Scientist: The target is an RloB domain-containing protein: MMKKNEKLLNINVEPKLPQKKILSEQYKMVTELAKESEKVFWIIDFDNINKETRETKKGNKTPLQELKEFYDKTPDNTIIIINNPCLEFWFLLHYEPTLKYFATYADIKKELKKHLSDYEKTEKYFKNSRQDIYQHLKPNLATAINNAILTGSFDFKNTHKGLSEMHIVFNKLGLN

The starting antibody Fv, numbered sequentially along each chain, is: VH: EVQLVESGGGLVKPGGSLKLSCAASGFTSSNKKLSWVRQTPEKRLEWVAMIYSSESTKYYPDSVKGRFTISRDNAKNTLYLQMSSLRSEDTAMYYCARLTQWDYFDYWGQGTLVTVSS VL: DIQMTQSPASQSASLGESVTITCLASQTVFNLLAWYQQKPGKSPQLLIYATSNLFDGVPSRFSGSGSGTKFSFKISSLQAEDFVSYYCQQGLDDRITFGGGTKLEIK

Modelled complex:
Amino acid sequence: MMKKNEKLLNINVEPKLPQKKILSEQYKMVTELAKESEKVFWIIDFDNINKETRETKKGNKTPLQELKEFYDKTPDNTIIIINNPCLEFWFLLHYEPTLKYFATYADIKKELKKHLSDYEKTEKYFKNSRQDIYQHLKPNLATAINNAILTGSFDFKNTHKGLSEMHIVFNKLGLN
Amino acid sequence: EVQLVESGGGLVKPGGSLKLSCAASGFTSSNKKLSWVRQTPEKRLEWVAMIYSSESTKYYPDSVKGRFTISRDNAKNTLYLQMSSLRSEDTAMYYCARLTQWDYFDYWGQGTLVTVSS
Amino acid sequence: DIQMTQSPASQSASLGESVTITCLASQTVFNLLAWYQQKPGKSPQLLIYATSNLFDGVPSRFSGSGSGTKFSFKISSLQAEDFVSYYCQQGLDDRITFGGGTKLEIK
């Protein structure tokens, strides 16, 4: 019964290429989607939050503090899912287990291209049927889920660890 | 500071009914899942009901389904458990608890005792 | 429903020792496993969420590990206040189950 209800979920992935939105704007979009959806997954790349938190002047609210507040504010049909540094870490886990901390997208892209040599973070790449990333990743989905479980869950007290919480999306949708 | 205070427990005969209340404060209850969890005399913890902030999405284990109804009034920050067709096995301390997005119980009330006995 | 088998049901130990409590899930719960402490006459309190993350204010002598179906909870350097009861819990698919509990007693 619960799995049937989860099959009606809407999923929204932010930010979109080539446009980036600040965390508060993402929250507004997510809360509007939550009004019309049974479930919303808010998938967040952590690299910019971590960088901007280090660069925030003492006494000002950090993006990390703002994220913590959103855990309390976000509607209960919405699940926050963190990838550190970014979604490409989830892609990498399809090919290898790792807990390695990657500080930037450029660092993770270098490792990812060892497995997906033509990989590009562009709309053109993701729409190209010959380079359909789904077809590249699909055979290794079970491996990626297991590798992601081993990375653990996001901990506000330990932000220097590579991780992906994407396995939870498949759990909450009943697609394990 | 988050507070959850249960009330309405007591002694009831088998087959009887009882309604529990939980007053919530210190957080915006209208955006959080709330739950009832009971602890039997044998110290087993058993989840008995969960309700989403929508007030309409509810879940129960098979042991109480059809007999217990969870409800909430977001305007009053109050959670309820209507129990009917009570059995001796329903004797327990009933806790009101708050759930995170990952379904952990981060805050618990003090509990209210329900005794079902002839 | 996912059954949680917690062992041992009871454990004796001395101050300063370490103890480990185990939970087995009847199917994968991923890393979504929590541990609670319950002092006599009090409600349960969250210690560990997501297998290994300490809840705010929880001393570092508490730790958790595991994944999938097998999980461990460890207390290092036992203190007098640690001789109470402990429970594991999972909540997949909006259906919540607890382990049977472990009572920790001082030798």

Colleague: All the structures and binding outcomes we discuss are computed, not measured.

Scientist: The first design swaps K to D at heavy-chain position 33 and Y to S at heavy-chain position 59. K33 lies against target D76 and hydrogen-bonds to it through its own backbone, while Y59 has no lasting contact. How should this compare with the start?

Colleague: It should bind far worse, and no reliable pose emerges. An aspartate beside target D76 may be repelled, though the two swaps cannot be judged separately.

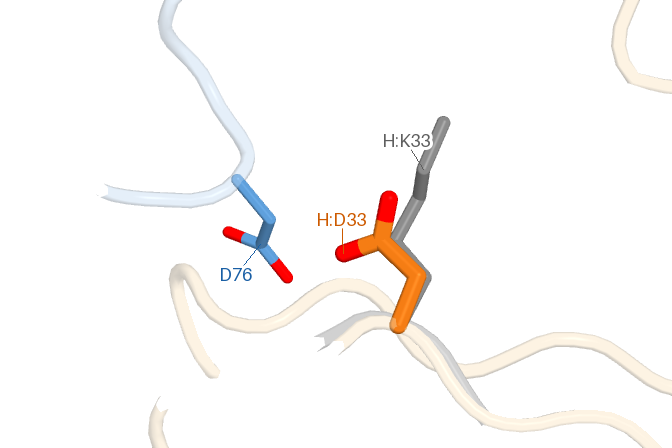
Heavy-chain K to D at position 33, overlaid on the earlier pose near target D76, with the old side chain gray, the new one orange and the target blue. Each close-up shows one of several predicted models, with close polar atoms joined by dashes; the description keeps to bonds found in a majority of the models.

Scientist: Heavy-chain N31 hydrogen-bonds to the backbone of target K73. Does N to S at position 31 push affinity up or down?

Colleague: Sharply down, in the prediction, and the binder's placement becomes uncertain. Serine may be too short to reach this stretch of the target.

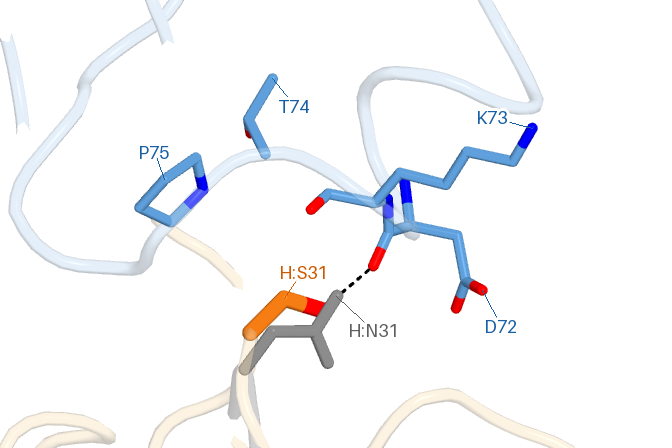
Heavy-chain N to S at position 31, beside target D72, K73, T74 and P75.

Scientist: What happens if that same heavy-chain asparagine, with its bond to target K73, goes from N to L at position 31?

Colleague: Predicted binding rises greatly, so this becomes the working design. Leucine rests on target P75, and its backbone bonds to that of target D76. Heavy-chain T28 gains a hydrogen bond to target D72, while heavy-chain K32 trades its bond to the D72 backbone for bonds to target T74. Nonpolar packing on the proline probably seats the loop better.

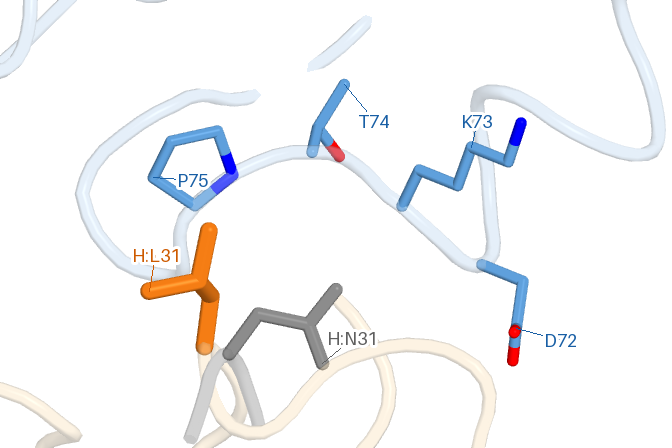
Heavy-chain N to L at position 31, beside target D72, K73, T74 and P75.

Scientist: Heavy-chain S53 hydrogen-bonds to target D76 through both backbone and side chain. Would S to V at position 53 make the binder better?

Colleague: Probably not; it looks far worse, with no dependable pose. Valine has no hydroxyl to offer the carboxylate, and its branching may crowd it.

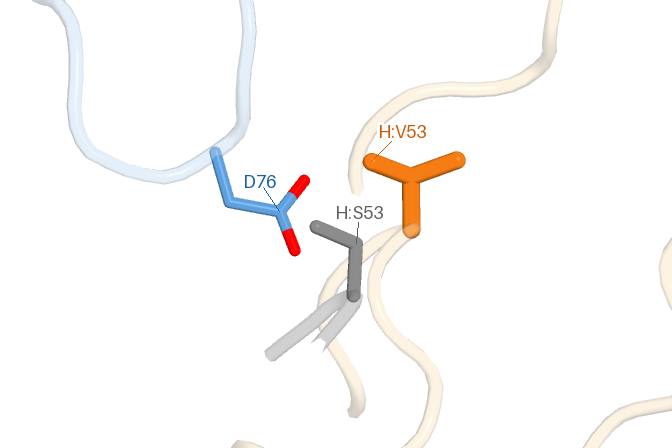
Heavy-chain S to V at position 53, beside target D76.

Scientist: Heavy-chain W102 sits against target I168. Tell me whether W to M at position 102 affects binding.

Colleague: It seems to: modelled binding weakens greatly. The complex is too uncertain to show new contacts, but a flexible methionine may be a poor substitute for a broad aromatic face.

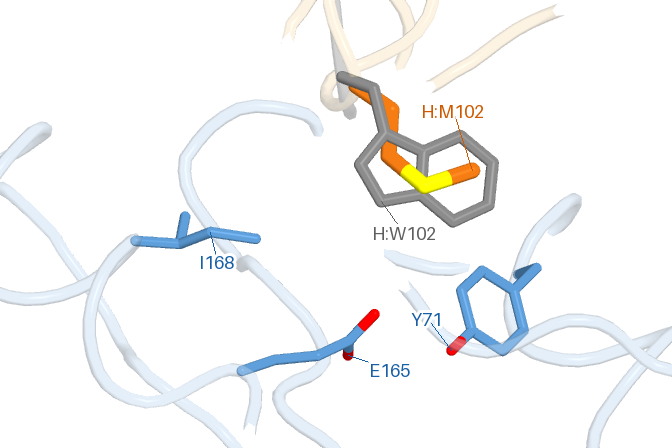
Heavy-chain W to M at position 102, overlaid on the earlier pose near target Y71, E165 and I168.

Scientist: Next come K to Y at heavy-chain position 32 and D to S at light-chain position 93. K32 hydrogen-bonds to target T74 and the Y71 backbone and leans on D72; the binder's D93 only grazes target N171. Should this bind better or worse than the working design?

Colleague: Much worse, by prediction, with no convincing pose. Losing the lysine's polar network is a plausible cause, but the light-chain swap could also contribute.

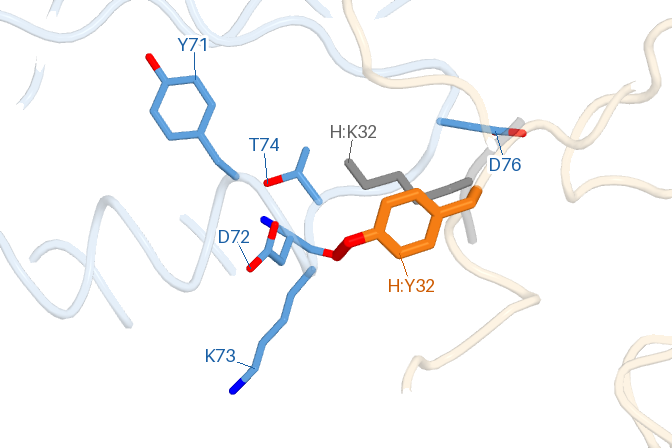
Heavy-chain K to Y at position 32, among target Y71, D72, T74 and D76.

Scientist: Light-chain F30 packs against target I149, H167, N171 and N176. Which way does F to M at position 30 move affinity?

Colleague: Up, as computed, and the swap joins the working design. Methionine keeps target I149, H167 and N171 and reaches I168 in place of N176. Light-chain D56 gains a salt bridge to target K157, while heavy-chain D103 loses its bridge to target K172. A flexible nonpolar chain may fit these helices more comfortably than a rigid ring.

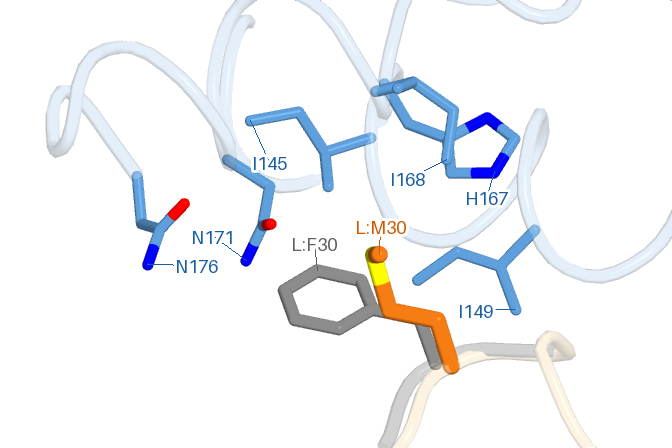
Light-chain F to M at position 30, among target I149, H167, I168, N171 and N176.

Scientist: What happens with heavy-chain K to S at position 32 plus K to Y at position 33? The first lysine contacts target Y71, D72 and T74, and the second target D76.

Colleague: Binding is expected to fall steeply, and no trustworthy pose remains. Removing positive charge beside these aspartates may be costly, though neither swap is isolated.

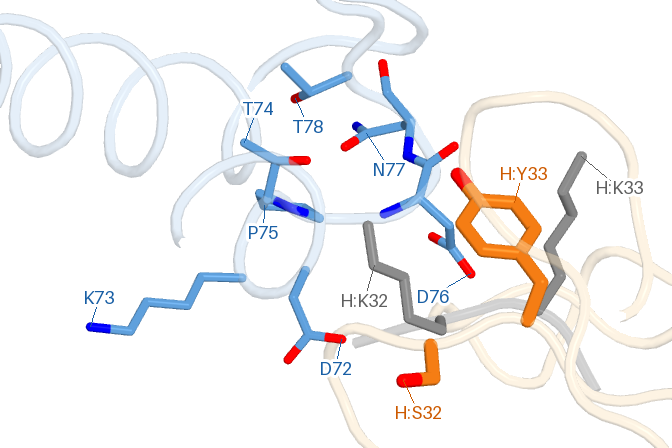
Heavy-chain K to S at position 32 and K to Y at position 33, overlaid on the earlier pose along target D72 through T78.

Scientist: Light-chain D93 just brushes target N171. Would D to L at position 93 be an improvement?

Colleague: Probably not; predicted binding is far worse. Leucine only skims target N171, K172 and G174. Heavy-chain D103 regains its bridge to target K172, but heavy-chain L31 loses its backbone bond to target D76, and heavy-chain K32 its bond to the target's T74 side chain. The local contacts don't explain so large a drop.

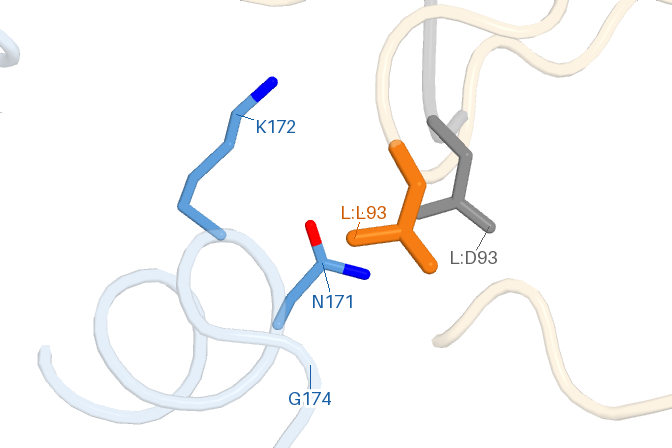
Light-chain D to L at position 93, near target N171, K172 and G174.

Scientist: Light-chain N53 hydrogen-bonds to the backbone of target S153 and F154 and rests against D155. Tell me whether N to T at position 53 matters.

Colleague: It seems to: computed binding is much weaker, and the pose is unresolved. Threonine probably lacks the reach and geometry that let the amide engage this loop.

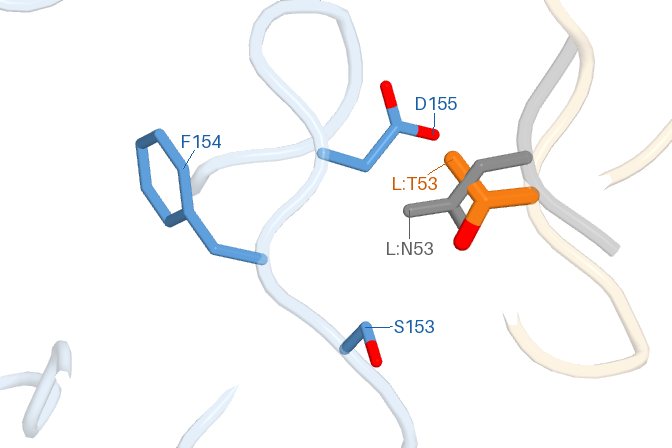
Light-chain N to T at position 53, beside target S153, F154 and D155.

Scientist: Light-chain N31 touches target G152 and hydrogen-bonds to S153 and H167. Is N to L at position 31 a swap to keep?

Colleague: No, it should bind far worse than the working design. Leucine meets target I149 and G152 but cannot make the amide's bonds. Light-chain L32 also leaves target I168, and light-chain N53 loses its bond to target S153. This spot apparently needs a polar partner.

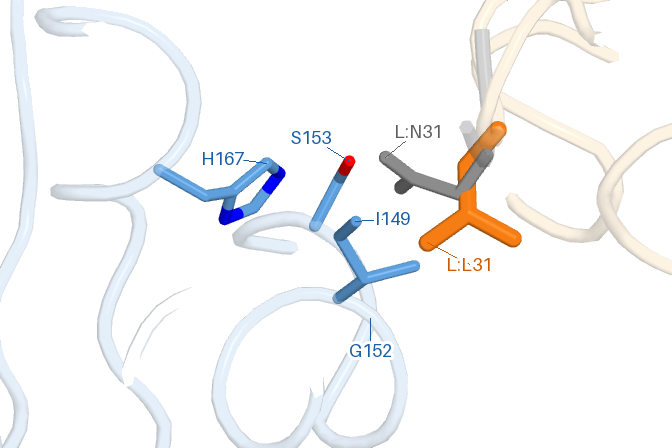
Light-chain N to L at position 31, among target I149, G152, S153 and H167.

Scientist: Heavy-chain L31 has its packing on target P75 and its backbone bond to D76. Does L to H at position 31 raise or lower affinity?

Colleague: Neither, the prediction suggests, so leucine stays. Histidine keeps those contacts and bonds to the target's K73 backbone, while heavy-chain K32 loses its bond to the target's T74 backbone. Enough bulk to cover the proline may matter more than being strictly nonpolar.

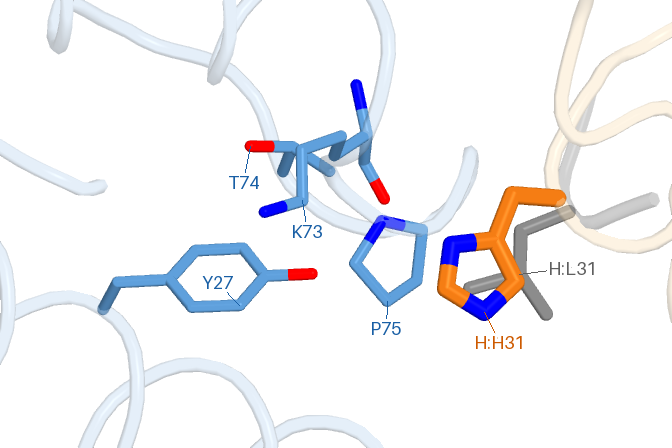
Heavy-chain L to H at position 31, near target Y27, K73, T74 and P75.

Scientist: What happens with W to F at heavy-chain position 102 and M to L at light-chain position 30? The tryptophan touches target I79 and I168, and the methionine target I149, H167, I168 and N171.

Colleague: Modelled binding goes down. Phenylalanine keeps both isoleucines, but light-chain positions 30 and 32 lose target I168, and heavy-chain L31 loses target P75 and D76. Looser packing may be responsible, and either swap could cause it.

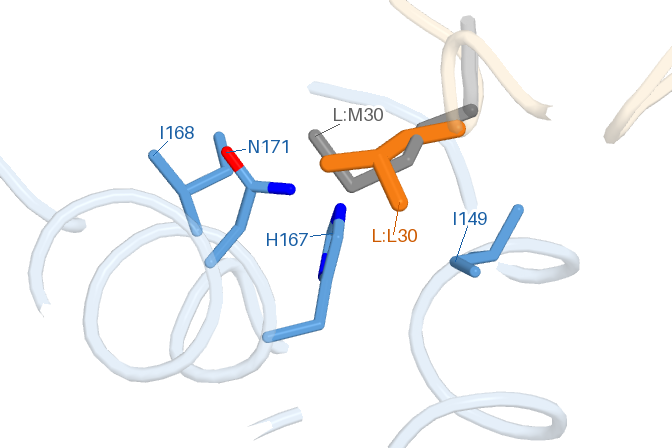
Light-chain M to L at position 30, among target I149, H167, I168 and N171.

Scientist: Would heavy-chain S to D at position 54 with W to Y at position 102 make the binder better? The serine has no stable target contact, and the tryptophan lies on target I79 and I168.

Colleague: Probably, yes; predicted binding improves, and both swaps enter the working design. Tyrosine stays on target I168 and hydrogen-bonds to target E165, while the new aspartate finds no steady partner. A ring carrying a hydroxyl may suit this partly charged patch, but neither swap can take the credit alone.

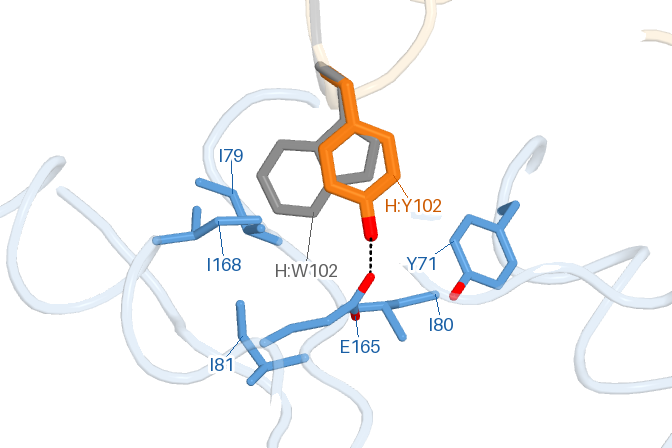
Heavy-chain W to Y at position 102, among target Y71, I79, E165 and I168.

Scientist: The backbone of light-chain L54 hydrogen-bonds to target K157. Does L to I at position 54 affect binding?

Colleague: It doesn't appear to in the prediction, so leucine is retained. The bond survives, presumably because it doesn't use the side chain, and heavy-chain Y102 picks up contact with target Y71.

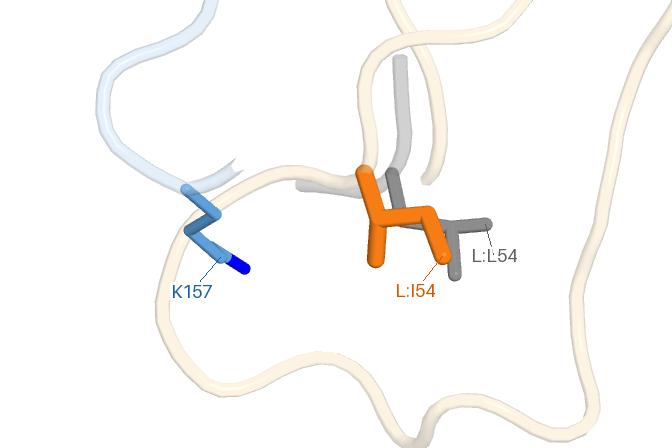
Light-chain L to I at position 54, beside target K157.

Scientist: Heavy-chain S29 makes only glancing contact with target D72 and K73. How should S to R at position 29 compare with the working design?

Colleague: It is expected to bind far worse. Arginine makes no persistent contact with the target, so the contacts leave this loss unexplained.

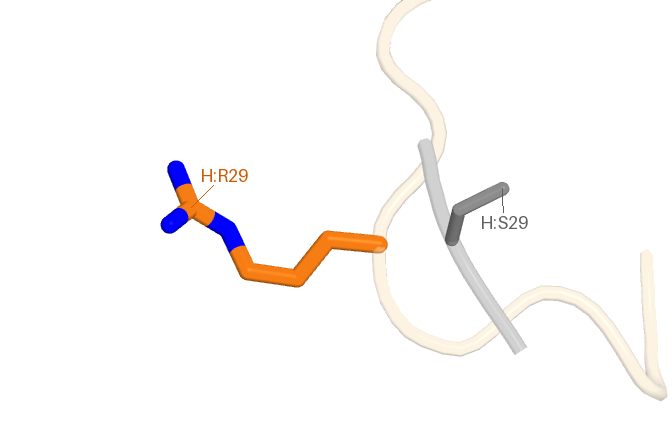
Heavy-chain S to R at position 29, with the old binder overlaid on the new pose and no target residue near enough to draw.

Scientist: Light-chain M30 now rests on target I149, H167 and N171. Does M to T at position 30 push affinity up or down?

Colleague: Down, as modelled. Threonine keeps only target N171, probably being too short to span the patch. Neighboring light-chain N31 loses target G152 and H167 and bonds to the I149 backbone instead, while heavy-chain Y102 gains contact with target Y71.

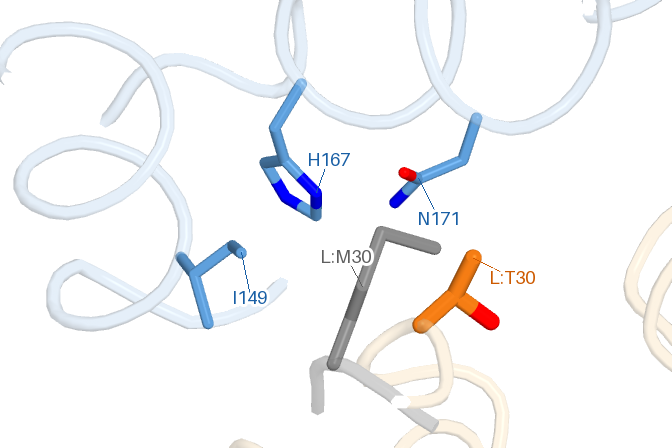
Light-chain M to T at position 30, near target I149, H167 and N171.

Scientist: Which design comes out best overall?

Colleague: The one carrying heavy-chain L31, D54 and Y102 with light-chain M30. It has a confidently modelled interface and is predicted to bind far better than the start: VH: EVQLVESGGGLVKPGGSLKLSCAASGFTSSLKKLSWVRQTPEKRLEWVAMIYSDESTKYYPDSVKGRFTISRDNAKNTLYLQMSSLRSEDTAMYYCARLTQYDYFDYWGQGTLVTVSS VL: DIQMTQSPASQSASLGESVTITCLASQTVMNLLAWYQQKPGKSPQLLIYATSNLFDGVPSRFSGSGSGTKFSFKISSLQAEDFVSYYCQQGLDDRITFGGGTKLEIK

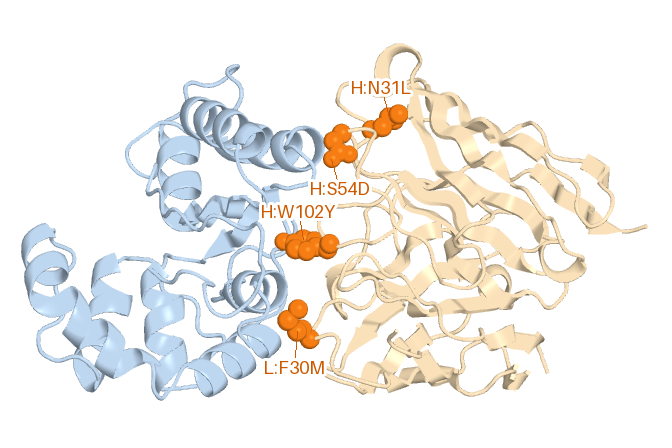
The whole final complex, with the target pale blue, the binder pale orange and side chains that differ from the start as orange spheres.

Scientist: So what does this target want from a binder?

Colleague: Along target Y71 to D76, the predictions favor positive charge and hydrogen-bond donors: heavy-chain K32, K33 and S53, with heavy-chain R98 bridging to target D72. Heavy-chain position 31 does best with leucine or histidine, although its packing on target P75 is not among the final contacts.

Around target I168, they favor an aromatic ring at heavy-chain position 102, where tyrosine also reaches target E165. Beside it, heavy-chain Q101 lies on target Y71, I79 and I80, and heavy-chain D103 pairs with target K172.

On the light chain, they favor a long, flexible, nonpolar residue at position 30 and asparagines at 31 and 53 for the target loop around S153, with light-chain D56 pairing with target K157.

They argue against removing the lysines near the target's aspartates, replacing well-paired polar side chains with greasy ones, or dropping the ring at heavy-chain position 102. Even light contact is no license to swap freely: heavy-chain S29 and light-chain D93 hardly meet the target, yet the predictions favor keeping both.